# Nanobody variants against a HigA family antidote protein

The starting design was a nanobody (VHH) that set all three CDR loops against a largely helical surface of a bacterial addiction module antidote protein of the HigA family.

Target sequence: MPKSAQQPPIHPGEILKEEFLVPYGLSANRLALAIGVAPNRITGIVNGMRGITGETAILLARAFRTTPEFWINLQAHYDLELARAQVTKERIEGAEALSRELSAA

Starting nanobody: QVQLVESGGGMVQPGGSLRLSCAASGFSFYYFSMSWVRRAPGKGPEWVSTIKAFDGSTSYADSVKGRFTISRDNAKNTLYLQMNSLKPEDTALYYCARSFNGLPDGPFTHWGQGTQVTVSS

Predicted starting complex, target first:
């Protein structure tokens, strides 16, 4: 297990804000206008209240010359790390019990 | 402030090996794909290799496949390039580059000053 697994994962919106919006001097509202989405979609992502969907990933990729996978992978990483902190030992053992049952067949 | 500092270059005979390092600071290293790009004398930049964020998947230019290995140490914020079976045509200034997309032709938004690799008899 990573030594830093106890720290909360960085939401993709923080990456959008700190690595793209701030360095370019670009507001969330201006980005939303430029890519043709409602302003609250971008502000929701930046504030950590909304995830990045496939549609948004495609649009951000074109705006910032990334791949859509850059954004989707940030989101997937966030979701998985958050889940690792929340899934209980009991639920994991239940899943592993099935794995053992299937191996014995 | 994004900083990338390459090191480990030098002179080596054909068939020799070198290991390049790139110390990264000023950004969340773990979250970005990283690349090596080289510039031979009188030529434009040539992509060499990429290692992606998270899953660590790697890709290589055909000219270096099987001889070079890219790796990263996220705990030390350091990117590496192990170069084996070096040839004179590998002579170049090697740059560490941050990539948003991990694609061979960029864009690369930040890179260092480079470290020189010279392969000659």
């Amino acid at each position: 297990m990573p030594k830093s697994a106890q720290q909360p994962p960085i939401h993709p919106g923080e990456i959008l804000k700190e690595e793209f919006l701030v360095p370019y001097g670009l507001s969330a509202n201006r980005l939303a206008l430029a890519i043709g989405v409602a302003p609250n979609r971008i502000t929701g992502i930046v504030n950590g209240m909304r995830g990045i969907t496939g549609e948004t990933a495609i649009l951000l990729a074109r705006a910032f010359r990334t791949t859509p996978e850059f954004w989707i992978n940030l989101q997937a990483h966030y979701d998985l790390e958050l889940a690792r902190a929340q899934v209980t030992k009991e639920r994991i053992e239940g899943a592993e019990a099935l794995s053992r049952e299937l191996s014995a067949a | 402030q994004v900083q990338l500092v390459e090191s480990g270059g030098g002179m080596v005979q054909p068939g020799g090996s070198l290991r390049l390092s790139c110390a990264a600071s000023g950004f969340s290293f773990y979250y970005f794909s990283m690349s090596w790009v080289r510039r031979a004398p009188g030529k434009g930049p040539e992509w060499v290799s990429t290692i992606k964020a998270f899953d660590g998947s790697t890709s290589y230019a055909d000219s270096v496949k099987g001889r070079f290995t890219i790796s990263r140490d996220n705990a030390k914020n350091t990117l590496y390039l192990q170069m084996n079976s070096l040839k004179p045509e590998d002579t170049a200034l090697y740059y560490c580059a941050r990539s948003f997309n991990g694609l061979p032709d960029g864009p690369f938004t930040h890179w260092g000053q480079g470290t020189q690799v010279t392969v000659s008899s």

Numbering runs sequentially along each chain rather than by an antibody scheme. All structures and outcomes here were computed by a predictive model, so real binding may differ.

In CDR1, Tyr30 and Tyr31 lay against target His77, Tyr31 also hydrogen-bonded to the backbone of target Ile10, and Phe32 met target Glu19 and Phe70. CDR2 placed Phe54 on the helix carrying His77. In CDR3, Arg98 formed a salt bridge with target Glu19, while Phe100, Asn101, Leu103 and Pro107 lined the target loop from Arg65 to Thr67. Each step was made from the best variant so far, the working design, and compared with it.

## Step 1: Tyr31→Trp and Phe32→Ser

Two CDR1 neighbours changed together. Tyr31 had touched target Ile10, Ile15, Leu74 and His77, and Phe32 had rested on target Glu19 and Phe70. The variant was a poorer predicted binder and was set aside. It could not be placed reliably on the target. Either added bulk at 31 or the missing ring at 32 might have been responsible.

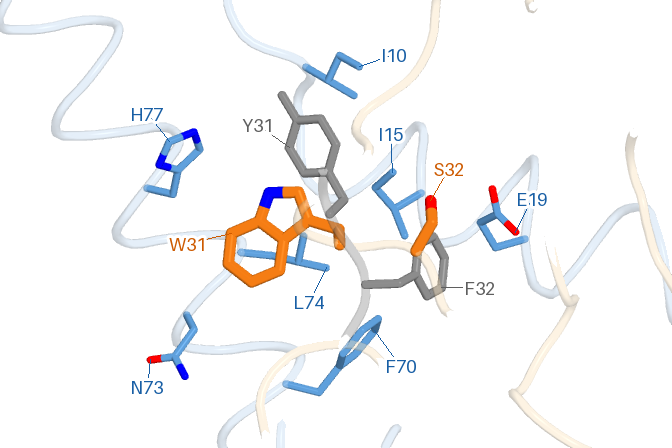
Tyr31→Trp and Phe32→Ser, with old side chains in gray, new ones in orange and target residues, including Ile10, Glu19, Phe70 and His77, in blue. Here and below, any dashes link polar atoms that lie close in one sampled model; the text counts only contacts that most of the models share.

## Step 2: Phe54→Tyr

This mutation added a hydroxyl to the CDR2 ring that lay across target Asn73, Leu74 and His77. The modelled interface was about as good as before, and Phe54 stayed. Of those partners, Tyr54 retained only His77, which suggests that an aromatic ring beside the histidine supplied much of what this position offered.

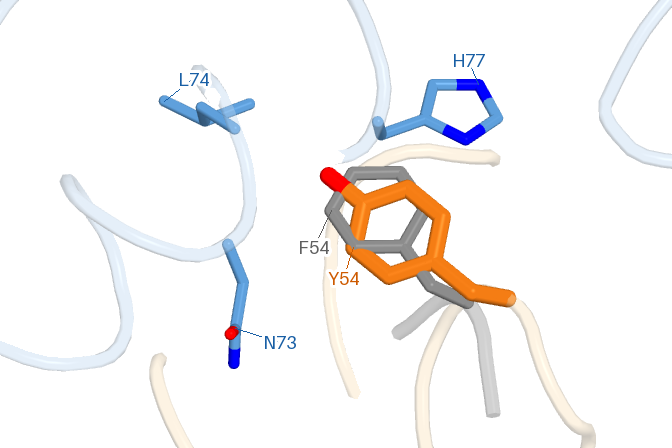
Phe54→Tyr beside target Asn73, Leu74 and His77.

## Step 3: Tyr31→Trp

Tryptophan alone now replaced the tyrosine that bonded to the target's Ile10 backbone and nestled among Ile15, Leu74 and His77. The modelled interface deteriorated, so Tyr31 was retained. Again no dependable pose emerged, showing that this mutation was harmful even with Phe32 present. The larger indole probably could not reproduce tyrosine's fit and hydrogen bond.

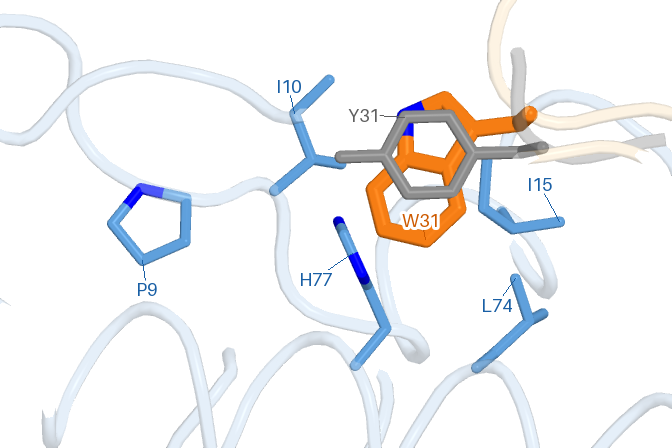
Tyr31→Trp among target Pro9, Ile10, Ile15, Leu74 and His77.

## Step 4: Ser28→Pro

Ser28 in CDR1, which only grazed target Ile10 and Glu19, became proline. The result was a better predicted binder and became the working design. Pro28 settled against target Ile10, although Tyr31 lost touch with target Ile15. Proline's nonpolar ring likely suited the isoleucine better than a hydroxyl did, and it may also have stiffened the loop.

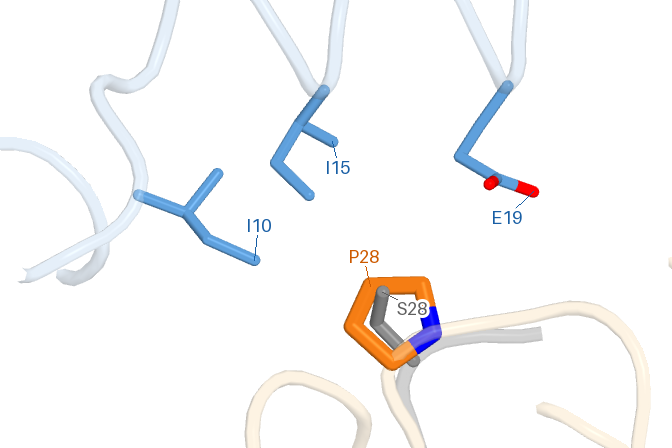
Ser28→Pro near target Ile10, Ile15 and Glu19.

## Step 5: Phe54→Ser

In the new working design, Phe54 leaned on target Leu74 and His77. With serine in its place, the modelled interface deteriorated sharply, and the mutation was dropped. The nanobody had no convincing placement. A small polar side chain presumably could not cover the helix surface as the ring had.

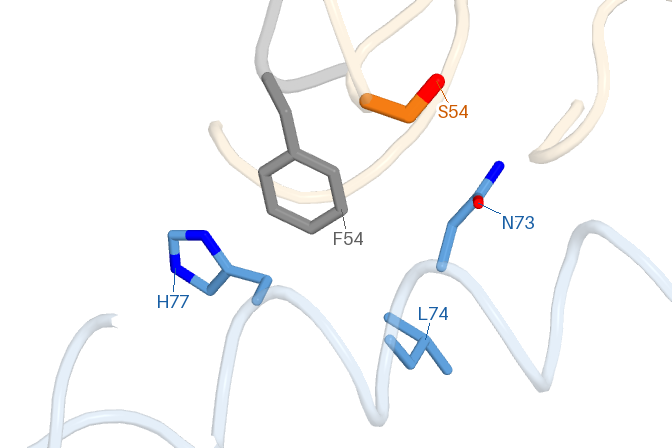
Phe54→Ser, superimposed on the working design's pose, with target Asn73, Leu74 and His77.

## Step 6: Phe54→Leu

Leucine offered an aliphatic substitute for the same ring over target Leu74 and His77. It gave a poorer predicted binder and was not kept. Leu54 reached target Asn73 and His77 but no longer Leu74. Hydrophobicity alone seemed insufficient, perhaps because a branched side chain lacks the broad, flat face of a ring.

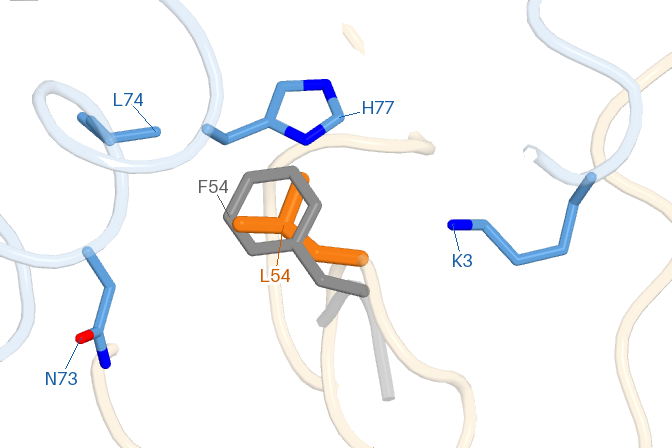
Phe54→Leu with target Lys3, Asn73, Leu74 and His77.

## Step 7: Phe27→Gly and Phe54→Val

Two phenylalanines were replaced: Phe27 in CDR1, which brushed target Glu19, and Phe54, which covered target Leu74 and His77. This far poorer predicted binder was discarded. Its position on the target was unresolved. Losing the ring at 54 fitted the earlier pattern, but glycine could also have loosened CDR1, and the effects could not be separated.

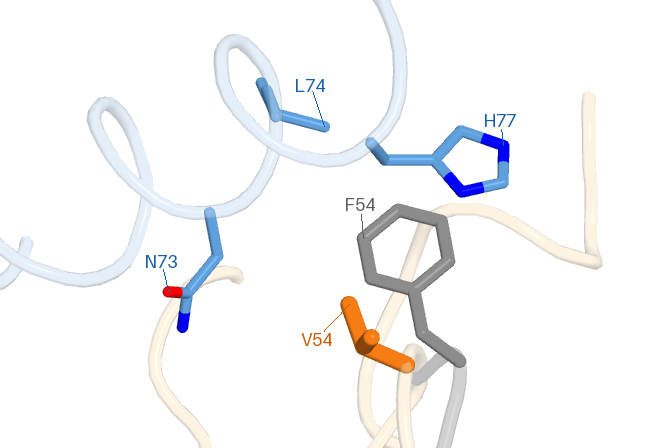
Phe54→Val, overlaid on the working design's pose, with target Asn73, Leu74 and His77.

## Step 8: Tyr31→Val

Valine shortened the side chain that spanned target Ile10, Leu74 and His77 and bonded to the Ile10 backbone. The modelled interface deteriorated, leaving the working design unchanged. Val31 touched only Leu74, and the nanobody shifted, bringing Tyr30 onto target Ile10 and Phe54 onto target Asn73. Since both smaller and larger replacements fared worse, tyrosine's particular reach and hydroxyl probably mattered.

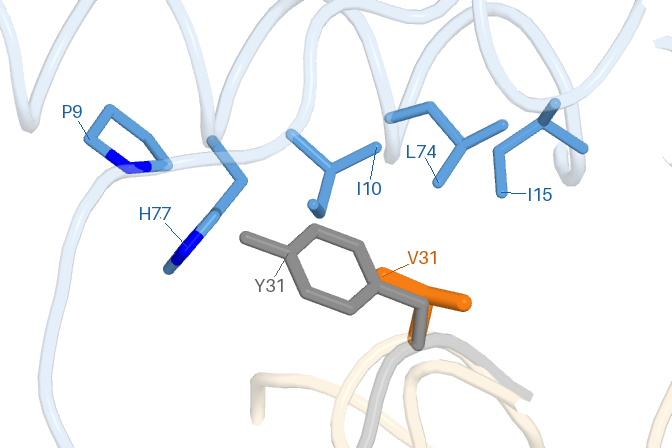
Tyr31→Val among target Pro9, Ile10, Ile15, Leu74 and His77.

## Step 9: Gly26→Arg and Phe100→Tyr

Gly26 in CDR1, at the margin of target Glu19, became arginine, while Phe100 in CDR3, seated against target Phe20, Thr66 and Phe70, became tyrosine. The modelled interface improved, and both mutations were carried forward.

Arg26 made no consistent contact, and Tyr100 kept the same partners. Nearby, Asn101 gained contact with target Glu69 and Leu103 with target Thr67. CDR3 may have settled more closely, but neither mutation could be credited alone.

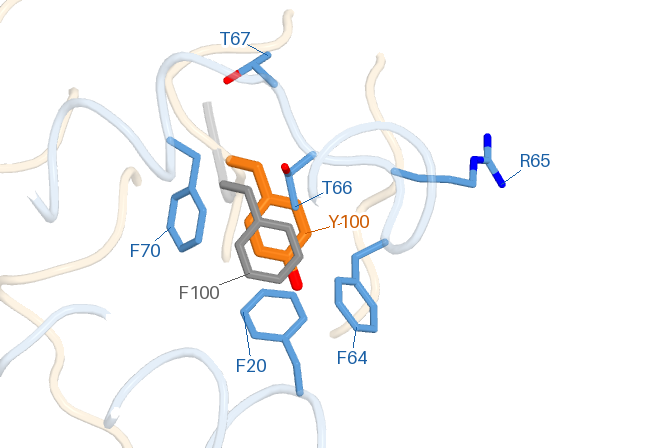
Phe100→Tyr with target Phe20, Phe70 and the stretch from Phe64 to Thr67.

## Step 10: Thr109→Val

Thr109 in CDR3, which made only glancing contact with target Tyr24, was exchanged for the similarly shaped valine. Predicted binding was essentially unchanged, and threonine remained. Val109 had no lasting target contact, so the position seemed too peripheral for its hydroxyl to matter.

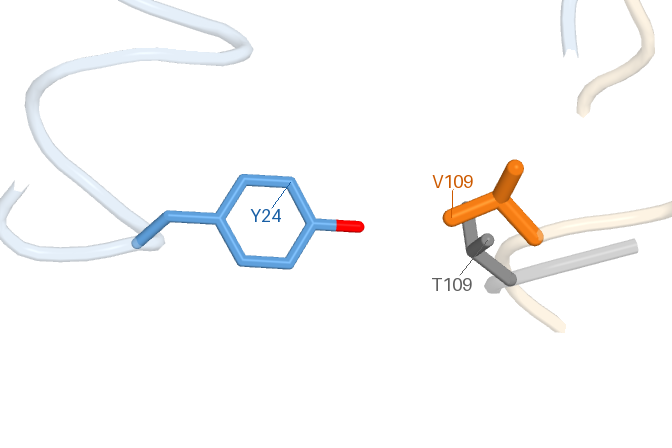
Thr109→Val near target Tyr24.

## Step 11: Tyr30→Phe and Tyr100→Pro

Tyr30, beside target His77, lost its hydroxyl, and proline replaced the Tyr100 ring lying against target Phe20, Thr66 and Phe70. The modelled interface deteriorated greatly, and neither mutation was kept. The nanobody adopted a different pose, with Phe30 lacking a steady partner and Pro100 against target Glu19, Phe20 and Phe70. Proline, which removes the aromatic ring and constrains the backbone, was the likelier cause, though it was not tested alone.

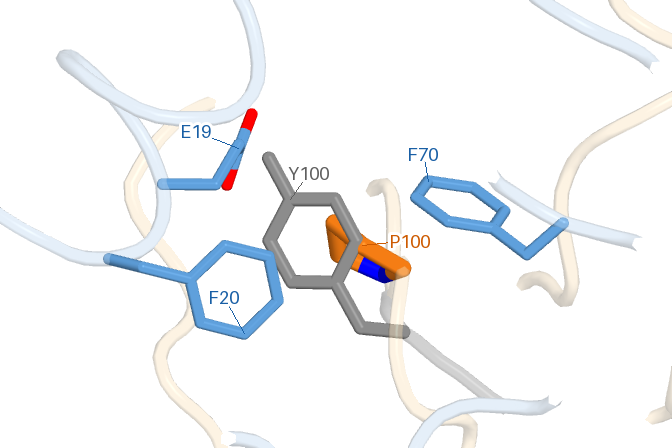
Tyr100→Pro with target Glu19, Phe20 and Phe70, the earlier nanobody superimposed on the new pose.

## Step 12: Asn101→Asp

This mutation put a negative charge on a CDR3 residue that touched target Thr67, Glu69 and Phe70 and hydrogen-bonded to target Asn73. A better predicted binder resulted and took over as the working design.

Asp101 itself kept only Phe70, and Leu103 left target Thr67. However, Tyr100 gained a backbone-to-backbone hydrogen bond with that threonine, and Phe108 came against target Tyr24 and Phe64. The benefit therefore appeared indirect, arising from how the rest of CDR3 sat.

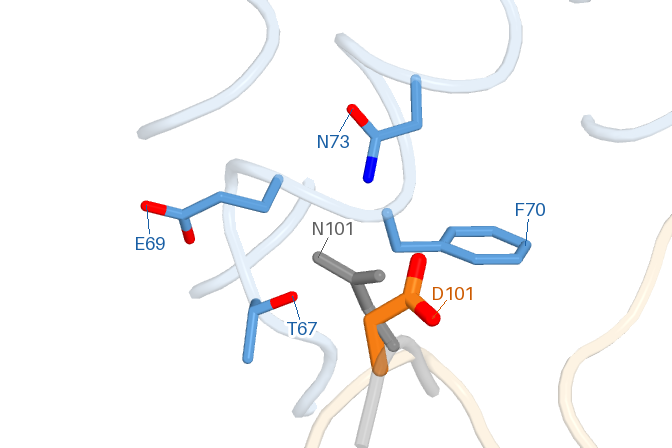
Asn101→Asp with target Thr67, Glu69, Phe70 and Asn73.

## Step 13: Tyr31→Lys and Tyr100→Arg

Positively charged residues replaced Tyr31, which engaged target Ile10, Leu74 and His77, and Tyr100, which engaged target Phe20, Thr66, Thr67 and Phe70. The pair made a much poorer predicted binder and was abandoned. No trustworthy pose was found. Flexible, charged side chains plausibly suited these largely nonpolar patches badly, although each mutation's share was unknown.

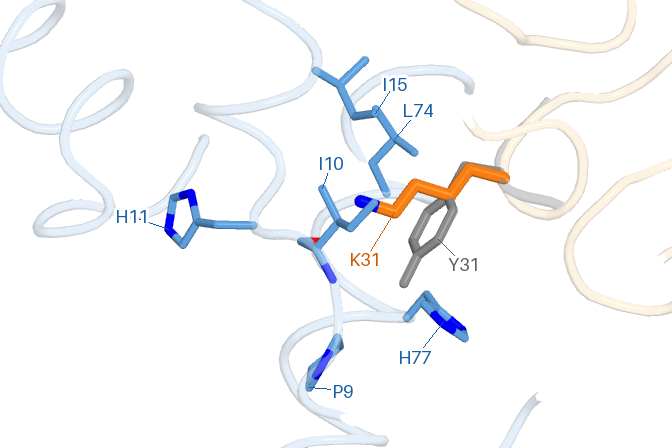
Tyr31→Lys, placed in the working design's pose, with target residues including Ile10, Ile15, Leu74 and His77.

## Step 14: Tyr100→Leu

Leucine was substituted for Tyr100, which met target Phe20, Thr66 and Phe70 and bonded through its backbone to target Thr67. The modelled interface deteriorated, so tyrosine stayed.

Leu100 held Thr66 and Phe70 but lost Phe20 and the hydrogen bonding. As the pose shifted, Pro107 parted from target Arg65, and Phe108 from target Tyr24 and Phe64. An aromatic ring at 100 probably helped to position the whole loop.

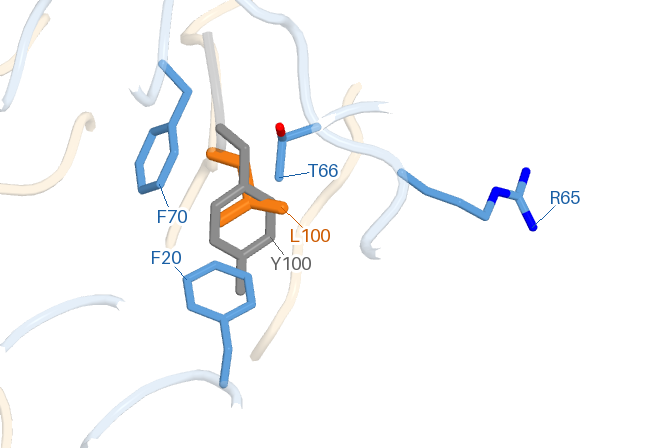
Tyr100→Leu with target Phe20, Arg65, Thr66 and Phe70.

## Step 15: Phe108→Asp

Aspartate replaced the CDR3 ring resting on target Tyr24 and Phe64. The variant was a comparable predicted binder, and the working design kept Phe108. Asp108 touched target Phe20 instead, and Tyr100 lost its backbone-to-backbone bond with target Thr67. The contacts did not explain this tolerance, which cautions against treating those gained in step 12 as essential.

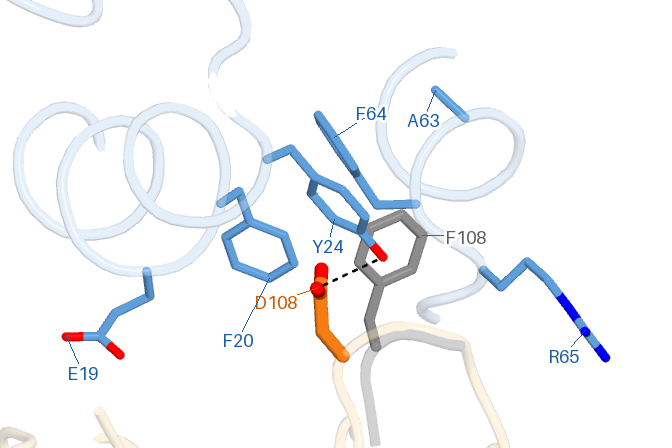
Phe108→Asp with target residues including Phe20, Tyr24 and Phe64.

## Step 16: Asp101→Ile

Asp101, whose only partner was target Phe70, became the hydrophobic isoleucine. The modelled interface deteriorated severely, and aspartate was retained. The nanobody docked differently, with Ile101 against target Glu19, Phe20 and Phe70 and its backbone bonded to Glu19. Since asparagine and aspartate both supported the original pose, a small polar residue here may have helped to preserve the shape of CDR3.

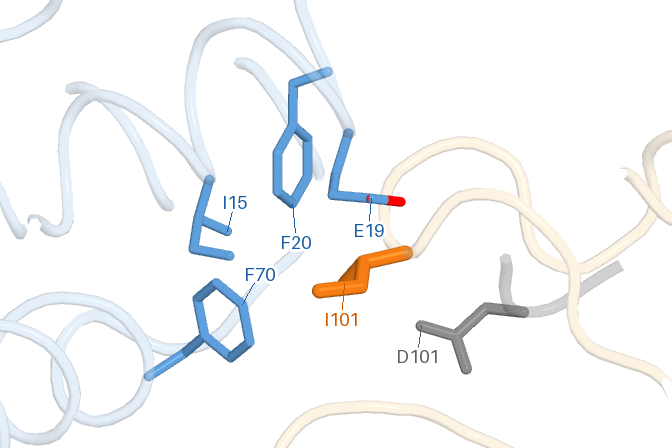
Asp101→Ile with target Ile15, Glu19, Phe20 and Phe70, the earlier nanobody overlaid on the new pose.

## Final design: Gly26→Arg, Ser28→Pro, Phe100→Tyr and Asn101→Asp

The working design from step 12 ranked highest. It was a far better predicted binder than the start, although confidence in its modelled interface was only moderate.

Final sequence: QVQLVESGGGMVQPGGSLRLSCAASRFPFYYFSMSWVRRAPGKGPEWVSTIKAFDGSTSYADSVKGRFTISRDNAKNTLYLQMNSLKPEDTALYYCARSYDGLPDGPFTHWGQGTQVTVSS

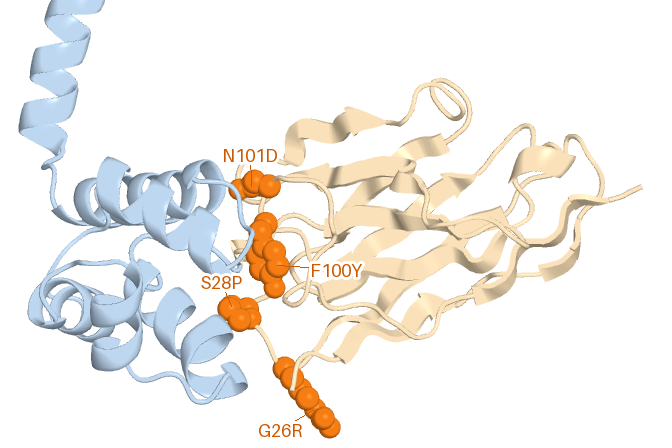
The whole final complex, with the target in pale blue, the nanobody in pale orange and side chains that differ from the start as orange spheres.

## What this target wants from a binder

The predictions favored aromatic anchors at binder positions 31, 54 and 100. Tyrosine suited 31, where it bridged target Ile10, Leu74 and His77 and bonded to the Ile10 backbone. Phenylalanine or tyrosine served at 54, against target His77. At 100, a ring spanned target Phe20, Thr66 and Phe70, with tyrosine preferred over phenylalanine only as tested alongside Arg26.

Around these anchors, the predictions favored proline at 28, next to target Ile10, and a small polar residue at 101, preferably aspartate. Tyr30, Phe32 and the Arg98 salt bridge to target Glu19 remained in the interface but were never tested individually. Positions 108 and 109 each tolerated the one substitution tried.

The changes to avoid, on these predictions, were tryptophan or valine at 31, nonaromatic residues at 54 or 100, positive charges at 31 and 100 together, and isoleucine at 101. Even leucine fell short at 54 and 100, suggesting that this surface rewarded aromatic shape beyond simple hydrophobicity.